# Side-chain substitutions in a minibinder against SUKH-1

A binder that covers a mixed protein surface must shield hydrophobic side chains from water without stranding the polar groups beside them. The site considered here, on the SMI1/KNR4 family protein SUKH-1 from Weeksellaceae, poses this problem: its helices and loops present aliphatic and aromatic residues among carboxylates, amides and basic side chains.

Target sequence: MTVEYLKIFLKYPRIDEDINKGVPEKEIELLEQAYNNSKPFPKVLKELIFLAGNYCFAVDYSIYDSPFEMQDQERLELLELHKLIIPRPFFFICLASYGLPLFIFLDEGDNPSLNQLEENPIPEKYFRRVNGTLPELIKLRISNHLKGFSMF

Starting minibinder, 83 residues: GKEEVDELEEEAEEFIENVDELDLIEAFQENQNLLSSTQELKIEFDDDEEAMERLDKIIEELIEVAKEKYGNFPKELFKQYAN

The predicted pose of the binder on its target:
């Protein structure tokens, strides 16, 4: 896979003892079938999963053991707690401060803006746009760590 | 009308009865499709208390299917289709 957006992970495949663990392209295709009706994921998401889909040192899973556990449990919480079905293809990326998920829509091109789920989401208003993209978030977090600040 | 709610209830009941026979991706997609359809009808019939109660019951049943079948979905997907 040619890496276009997440080249920072080629430069930093690990931080200290934390090593990114990726997912093969064949398995990404299965995720595209399930979550995006067999349409390609945004390129940045494809790269994230390929480079770090099983473990990523630059995203916050909170209490979860893996990004996929986070994906499943946050989707289930959306249904159980909020009774909310998001009517567009989407994918959770990580948790922000206070445990609110950040996610992208899968129909907004190859490097879409990040969105944050509202605290009390309803069908008319369930998210807000975050000023930034996934590569920008990752670069900021790695930069903070390299300067001696907290990554999260 | 309520014919749309009746039809959705029949679709959901049939799906729930047969979900174990579906391919995992098909089951996941159909569960999501039925949930989306139910939410659309809740918006349309938001002033009809009986319809809303019926639609809420469908959502609860589909959530239980999701909890039983998809609680570790990406790992199960990779396991079933790994070859």

All structures and effects on binding described here come from a computer model's assessment of the interface, and none is measured.

In the starting complex, binder helix 2 sets Ile25, Phe28 and Gln29 along target residues Gln33 to Tyr35, while its Leu35 and Gln39 reach the target loop at Ile85. Helix 3 crosses target Leu76, Leu79 and Glu80. Helix 4 lays Phe73, Pro74, Leu77, Phe78 and Tyr81 over a target surface that includes Leu30, Leu31, Tyr35 and Phe68. Each mutant is made from the incumbent, the best design so far, and compared with it. Substituted residues always belong to the binder.

## Phenylalanine 78 to arginine

Changing phenylalanine 78 to arginine is expected to reduce affinity sharply. In helix 4, the original ring rests against target Glu27, Leu31 and Phe68, whereas the mutant cannot be placed reliably on the target. Arginine could in principle pair with the glutamate, but its charged tip is probably a poor partner for the hydrophobic neighbours.

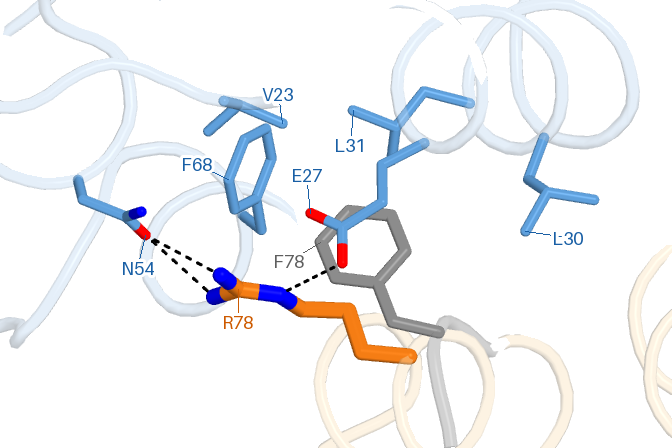
Phenylalanine 78 (gray) to arginine (orange), with target residues including Glu27, Leu31 and Phe68 in blue. Each close-up shows one of several predicted models, with close polar atoms joined by dashes; only those that persist from model to model count as bonds in the text.

## Alanine 82 to leucine

A large loss of affinity is also expected from alanine 82 to leucine. This loop residue near the C terminus has no persistent target contact, and the mutant has no dependable binding geometry. The larger side chain might crowd its surroundings, but the contacts do not explain the result.

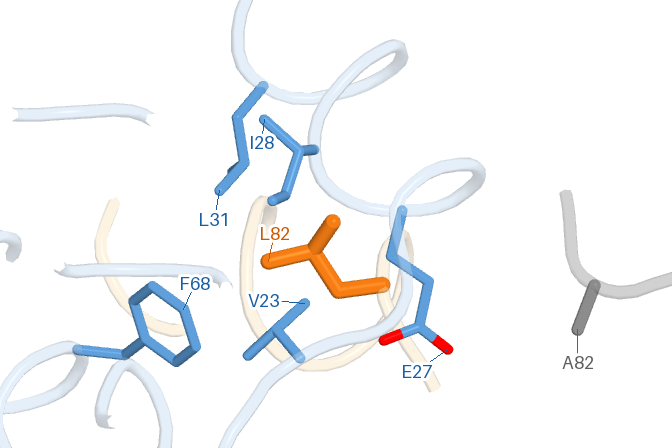
Alanine 82 to leucine, overlaid on the incumbent's pose near target Val23, Glu27, Ile28, Leu31 and Phe68.

## Glutamine 29 to valine

The glutamine 29 to valine substitution is expected to reduce affinity greatly. From helix 2, glutamine forms a hydrogen bond to the backbone of target Gln33; with valine, the arrangement of the complex becomes uncertain. Valine's side chain cannot make that bond and is less favorable in a helix, and either drawback could contribute.

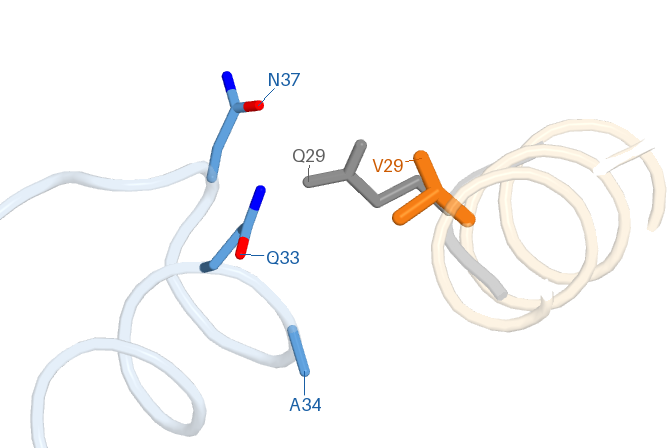
Glutamine 29 to valine beside target Gln33, Ala34 and Asn37.

## Isoleucine 63 to tyrosine

Expected affinity falls steeply on changing isoleucine 63 to tyrosine. The isoleucine, in helix 3, lies against target Leu79 and Glu80, and no trustworthy complex emerges for the mutant. A long, rigid phenol may not fit the space occupied by a compact branched chain.

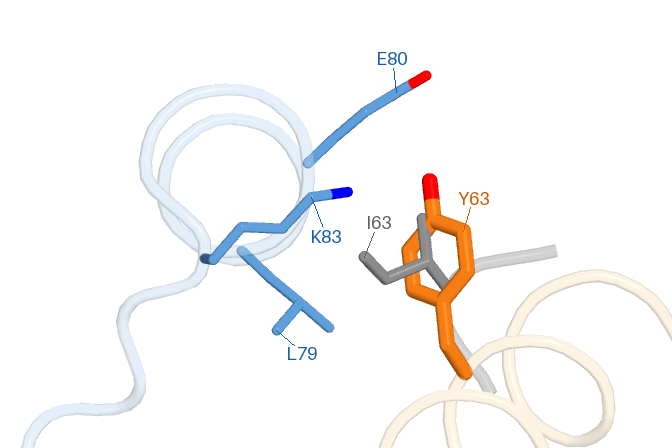
Isoleucine 63 to tyrosine, with target Leu79, Glu80 and Lys83.

## Isoleucine 63 to leucine

Isoleucine 63 to leucine is likewise expected to reduce affinity severely. The contacts with target Leu79 and Glu80 again give way to an uncertain placement. Because leucine is an isomer of isoleucine, bulk alone cannot account for both mutants at this position. A preference for isoleucine's shape, branched at the beta carbon, would fit both. The starting design remains the incumbent.

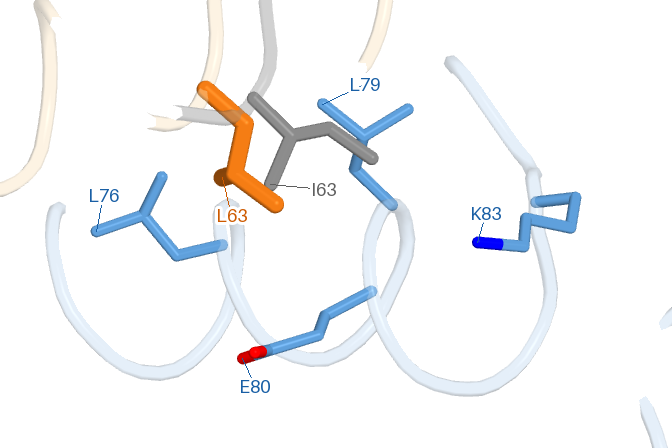
Isoleucine 63 to leucine, with target Leu76, Leu79, Glu80 and Lys83.

## Serine 36 to isoleucine

Changing serine 36 to isoleucine is expected to enhance affinity greatly. Serine, in helix 2, only grazes target Ile85, whereas isoleucine nestles against both Ile85 and Pro87. These loop side chains are nonpolar, so covering them with hydrocarbon plausibly buries surface that a small hydroxyl group leaves exposed.

Elsewhere, binder Asn72 gains a backbone hydrogen bond to target Asp72, which loses its contact with binder Pro74. A close approach of like charges, between binder Glu64 and target Glu80, also disappears. This mutant becomes the incumbent.

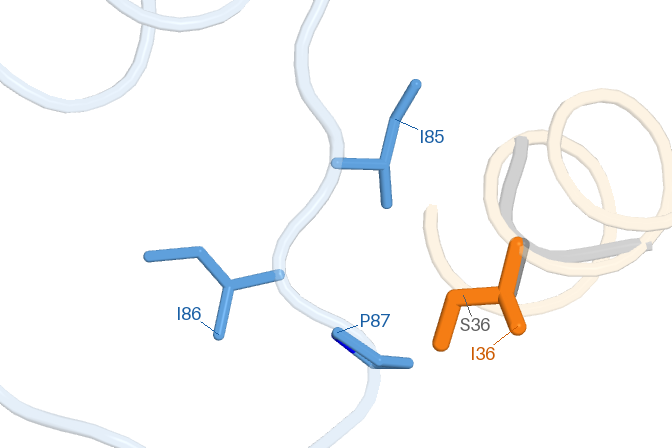
Serine 36 to isoleucine beside target Ile85, Ile86 and Pro87.

## Tyrosine 70 to phenylalanine

The tyrosine 70 to phenylalanine substitution is expected to enhance affinity. Either ring, carried on a binder loop, makes only marginal contact with target Asp72, and the backbone hydrogen bond from binder Asn72 to that residue is lost. The contacts therefore offer no explanation for the benefit of removing the hydroxyl. Phe70 is carried forward with Ile36.

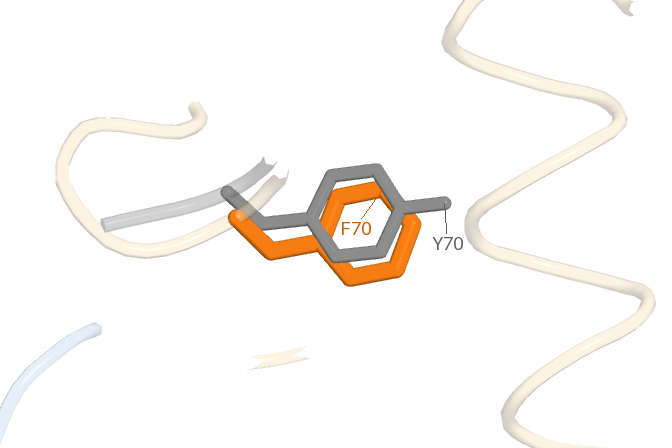
Tyrosine 70 to phenylalanine, with no target residue near enough to be drawn.

## Phenylalanine 73 to tyrosine

Converting phenylalanine 73 to tyrosine is expected to reduce affinity by a wide margin. Both versions of this helix 4 residue contact target Ala34 and Tyr35 and make a backbone hydrogen bond to target Asp72. Binder Pro74 regains contact with that aspartate, while binder Ile25 loses contact with target Ala34. These small changes hardly explain so large an effect; one possibility is that the added hydroxyl sheds water without finding a new partner. Phe73 stays.

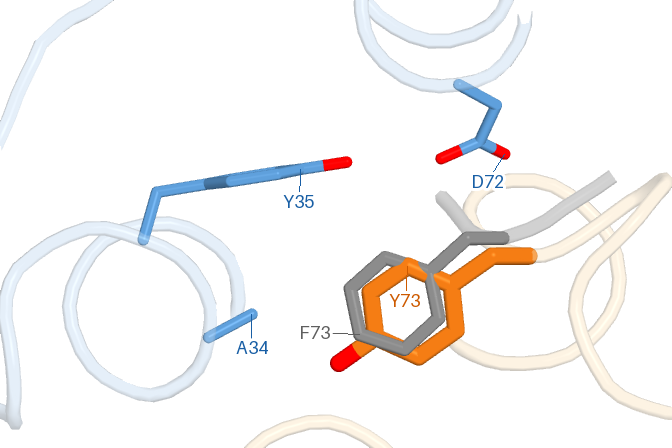
Phenylalanine 73 to tyrosine among target Ala34, Tyr35 and Asp72.

## Leucine 77 to asparagine

With leucine 77 to asparagine, much lower affinity is expected. Leucine extends from helix 4 to meet target Leu30, but the mutant has no well-defined place on the target. A polar amide is a poor match for leucine's hydrocarbon, and asparagine's low helix propensity may add to the cost.

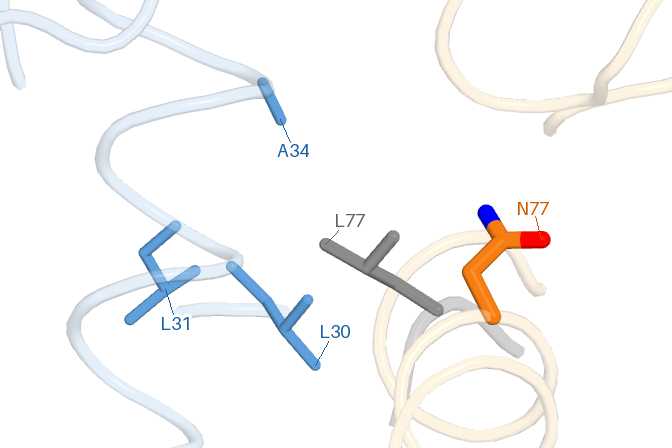
Leucine 77 to asparagine near target Leu30, Leu31 and Ala34.

## Phenylalanine 78 to histidine

Phenylalanine 78 to histidine is expected to reduce affinity strongly. Of the phenyl ring's contacts with target Glu27, Leu31 and Phe68, only a faint touch on Glu27 survives, and the binder shifts position. Histidine is aromatic but smaller and more polar. Together with the arginine mutant, this suggests that the patch needs a sizeable hydrophobic partner.

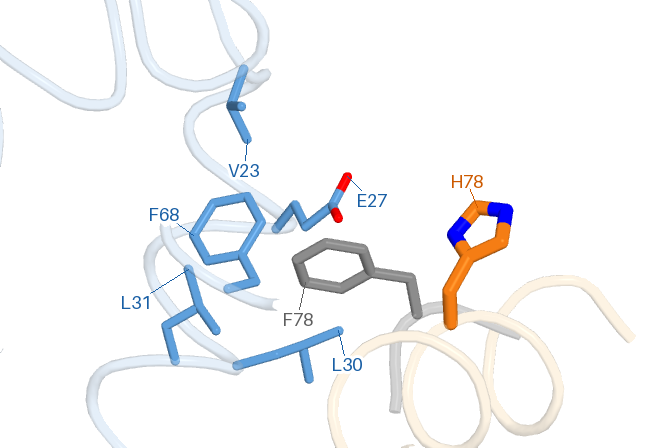
Phenylalanine 78 to histidine, with target Val23, Glu27, Leu30, Leu31 and Phe68.

## Isoleucine 59 to phenylalanine

Changing isoleucine 59 to phenylalanine is expected to enhance affinity substantially. From helix 3, isoleucine scarcely reaches target Ile85, while the ring lies along Lys83, Leu84 and Ile85. Its greater reach probably lets it cover nonpolar parts of this loop, which can include the lysine's methylene groups.

Binder Gly71 also gains a backbone hydrogen bond to target Gln73, although binder Ile63 loses contact with target Glu80, and binder Lys67 with target Leu76. The new incumbent carries Ile36, Phe59 and Phe70.

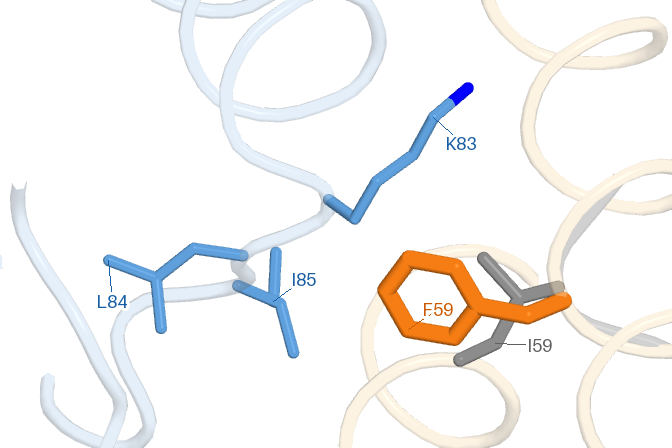
Isoleucine 59 to phenylalanine beside target Lys83, Leu84 and Ile85.

## Isoleucine 43 to phenylalanine

Isoleucine 43 to phenylalanine is expected to leave affinity essentially unchanged. This helix 2 position keeps its contact with target Pro123 and adds one with Glu124. A charged neighbour may offer the ring little hydrophobic reward, so a wider contact need not be a better one. The incumbent keeps Ile43.

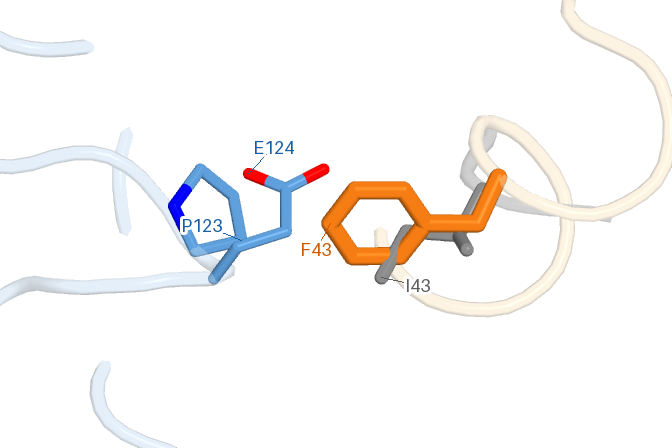
Isoleucine 43 to phenylalanine near target Pro123 and Glu124.

## Lysine 75 to serine

The lysine 75 to serine substitution is expected to reduce affinity. Lysine, in helix 4, has no lasting target contact, whereas serine touches target Phe68 and hydrogen bonds to target Asp72 through both backbone and side chain. However, binder Leu77 and Tyr81 lose contact with target Leu30, and target Tyr35 exchanges binder Phe73 for Pro74. The new polar bonds apparently fail to repay the disturbed hydrophobic packing along the helix, and Lys75 is retained.

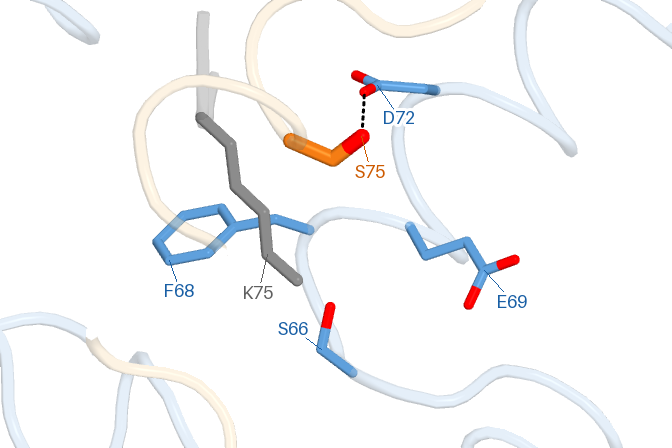
Lysine 75 to serine, with target Ser66, Phe68, Glu69 and Asp72.

## Phenylalanine 78 to histidine in the Phe59 background

Made in the present incumbent, phenylalanine 78 to histidine is again expected to reduce affinity, though less drastically. Histidine gives up target Leu31 and Phe68 and merely brushes Glu27. Binder Pro74 trades target Leu31 for Asp72, and binder Lys67 regains target Leu76. The added grip of binder Phe59 may cushion the loss, but phenylalanine remains preferred at position 78.

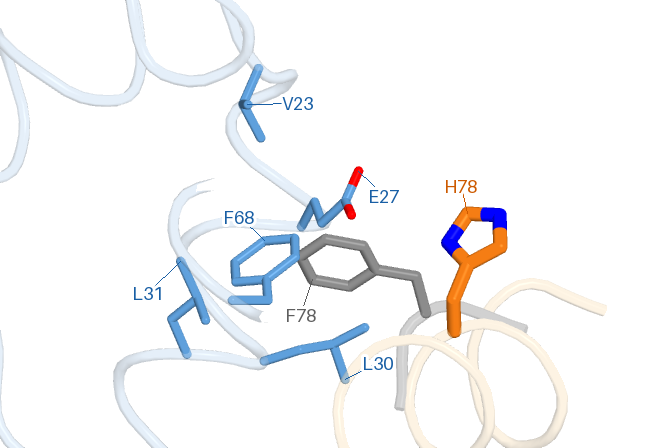
Phenylalanine 78 to histidine near target residues including Glu27, Leu31 and Phe68.

## Glutamate 60 to arginine

Changing glutamate 60 to arginine has little expected effect on affinity. The helix 3 glutamate forms a salt bridge with target Lys83, while arginine finds no stable partner. The backbone hydrogen bond between binder Gly71 and target Gln73 is also lost. Tolerance of a charge reversal suggests that the ion pair contributes little, as is common where water competes for both charges. The incumbent stands.

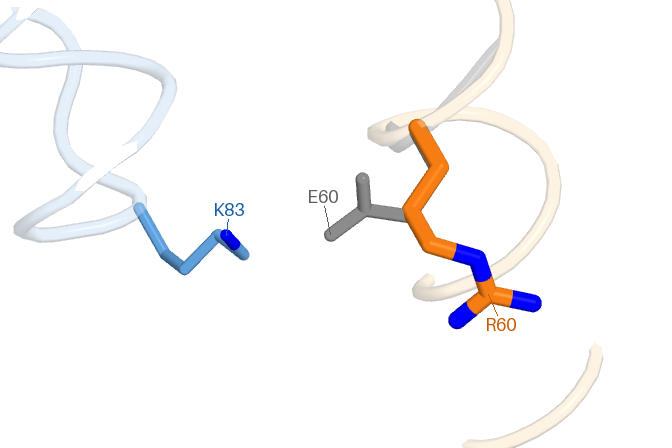
Glutamate 60 to arginine beside target Lys83.

## Lysine 67 to isoleucine

For lysine 67 to isoleucine, expected affinity is about the same. Both side chains lean from helix 3 against target Glu80, but only lysine forms a salt bridge with it. The ion pair may be worth little more than the cost of partly dehydrating its charges. The substitution is not carried forward.

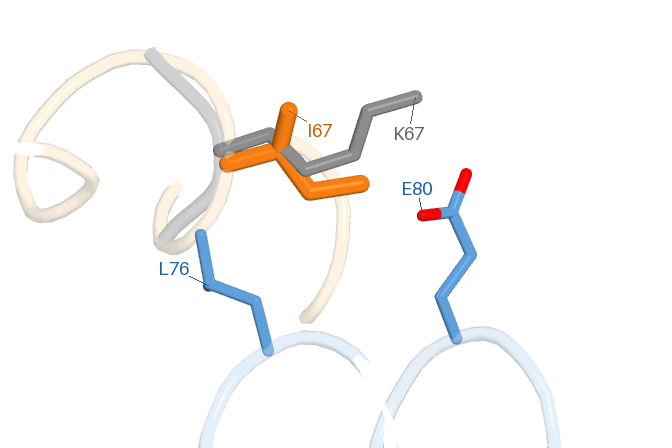
Lysine 67 to isoleucine, with target Leu76 and Glu80.

## Tyrosine 81 to serine

Tyrosine 81 to serine is expected to be roughly neutral for affinity. At the end of helix 4, serine preserves the contact that tyrosine makes with target Leu30. Most of the aromatic ring thus appears dispensable, but removing it brings no clear advantage, and Tyr81 stays.

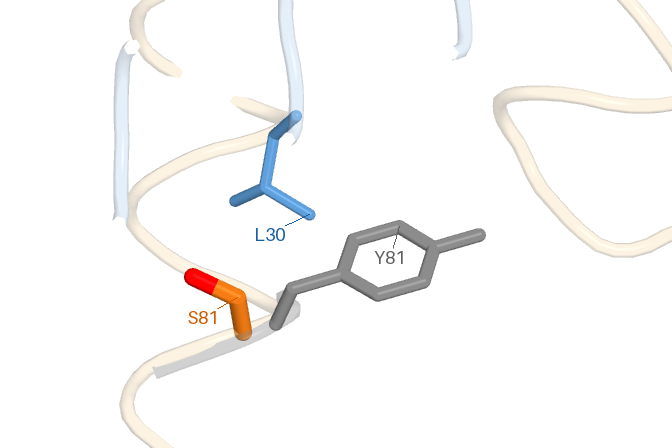
Tyrosine 81 to serine beside target Leu30.

## The resulting design and the preferences of the site

The best design of the series combines serine 36 to isoleucine, isoleucine 59 to phenylalanine and tyrosine 70 to phenylalanine. Its interface is modelled with confidence, and its predicted affinity is far above that of the starting design.

Final sequence: GKEEVDELEEEAEEFIENVDELDLIEAFQENQNLLISTQELKIEFDDDEEAMERLDKIFEELIEVAKEKFGNFPKELFKQYAN

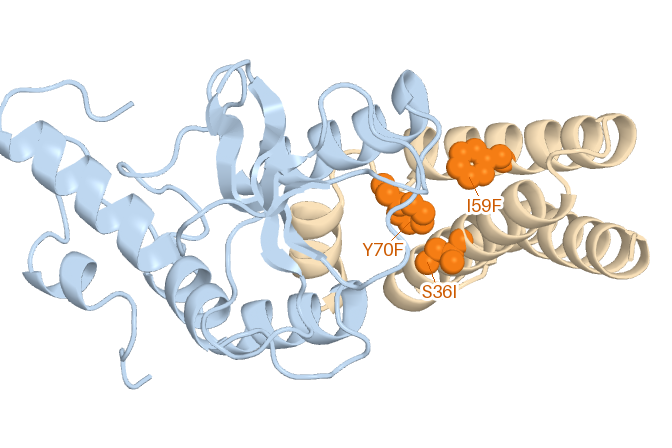
The final complex, with the target in pale blue, the binder in pale orange and the substituted side chains Ile36, Phe59 and Phe70 as orange spheres.

The predictions favor hydrophobic coverage of two target regions. At the loop from Lys83 to Pro87, they favor binder side chains large enough to make close contact: isoleucine at 36 and phenylalanine at 59. On the helical surface around target Leu30, Leu31, Tyr35 and Phe68, they favor binder Phe73, Leu77 and Phe78, where every more polar replacement tested lowers expected affinity.

Elsewhere in the binder, the predictions favor a hydrogen-bonding glutamine at 29, the particular shape of isoleucine at 63 and, for unclear reasons, phenylalanine at 70 and alanine over leucine at 82. Positions 43, 60, 67 and 81 tolerate the substitutions examined, and the salt bridges at 60 and 67 each appear dispensable on their own. The predictions argue against placing polar groups on the hydrophobic face of helix 4, and against gaining hydrogen bonds, as serine at 75 does, at the expense of that helix's packing.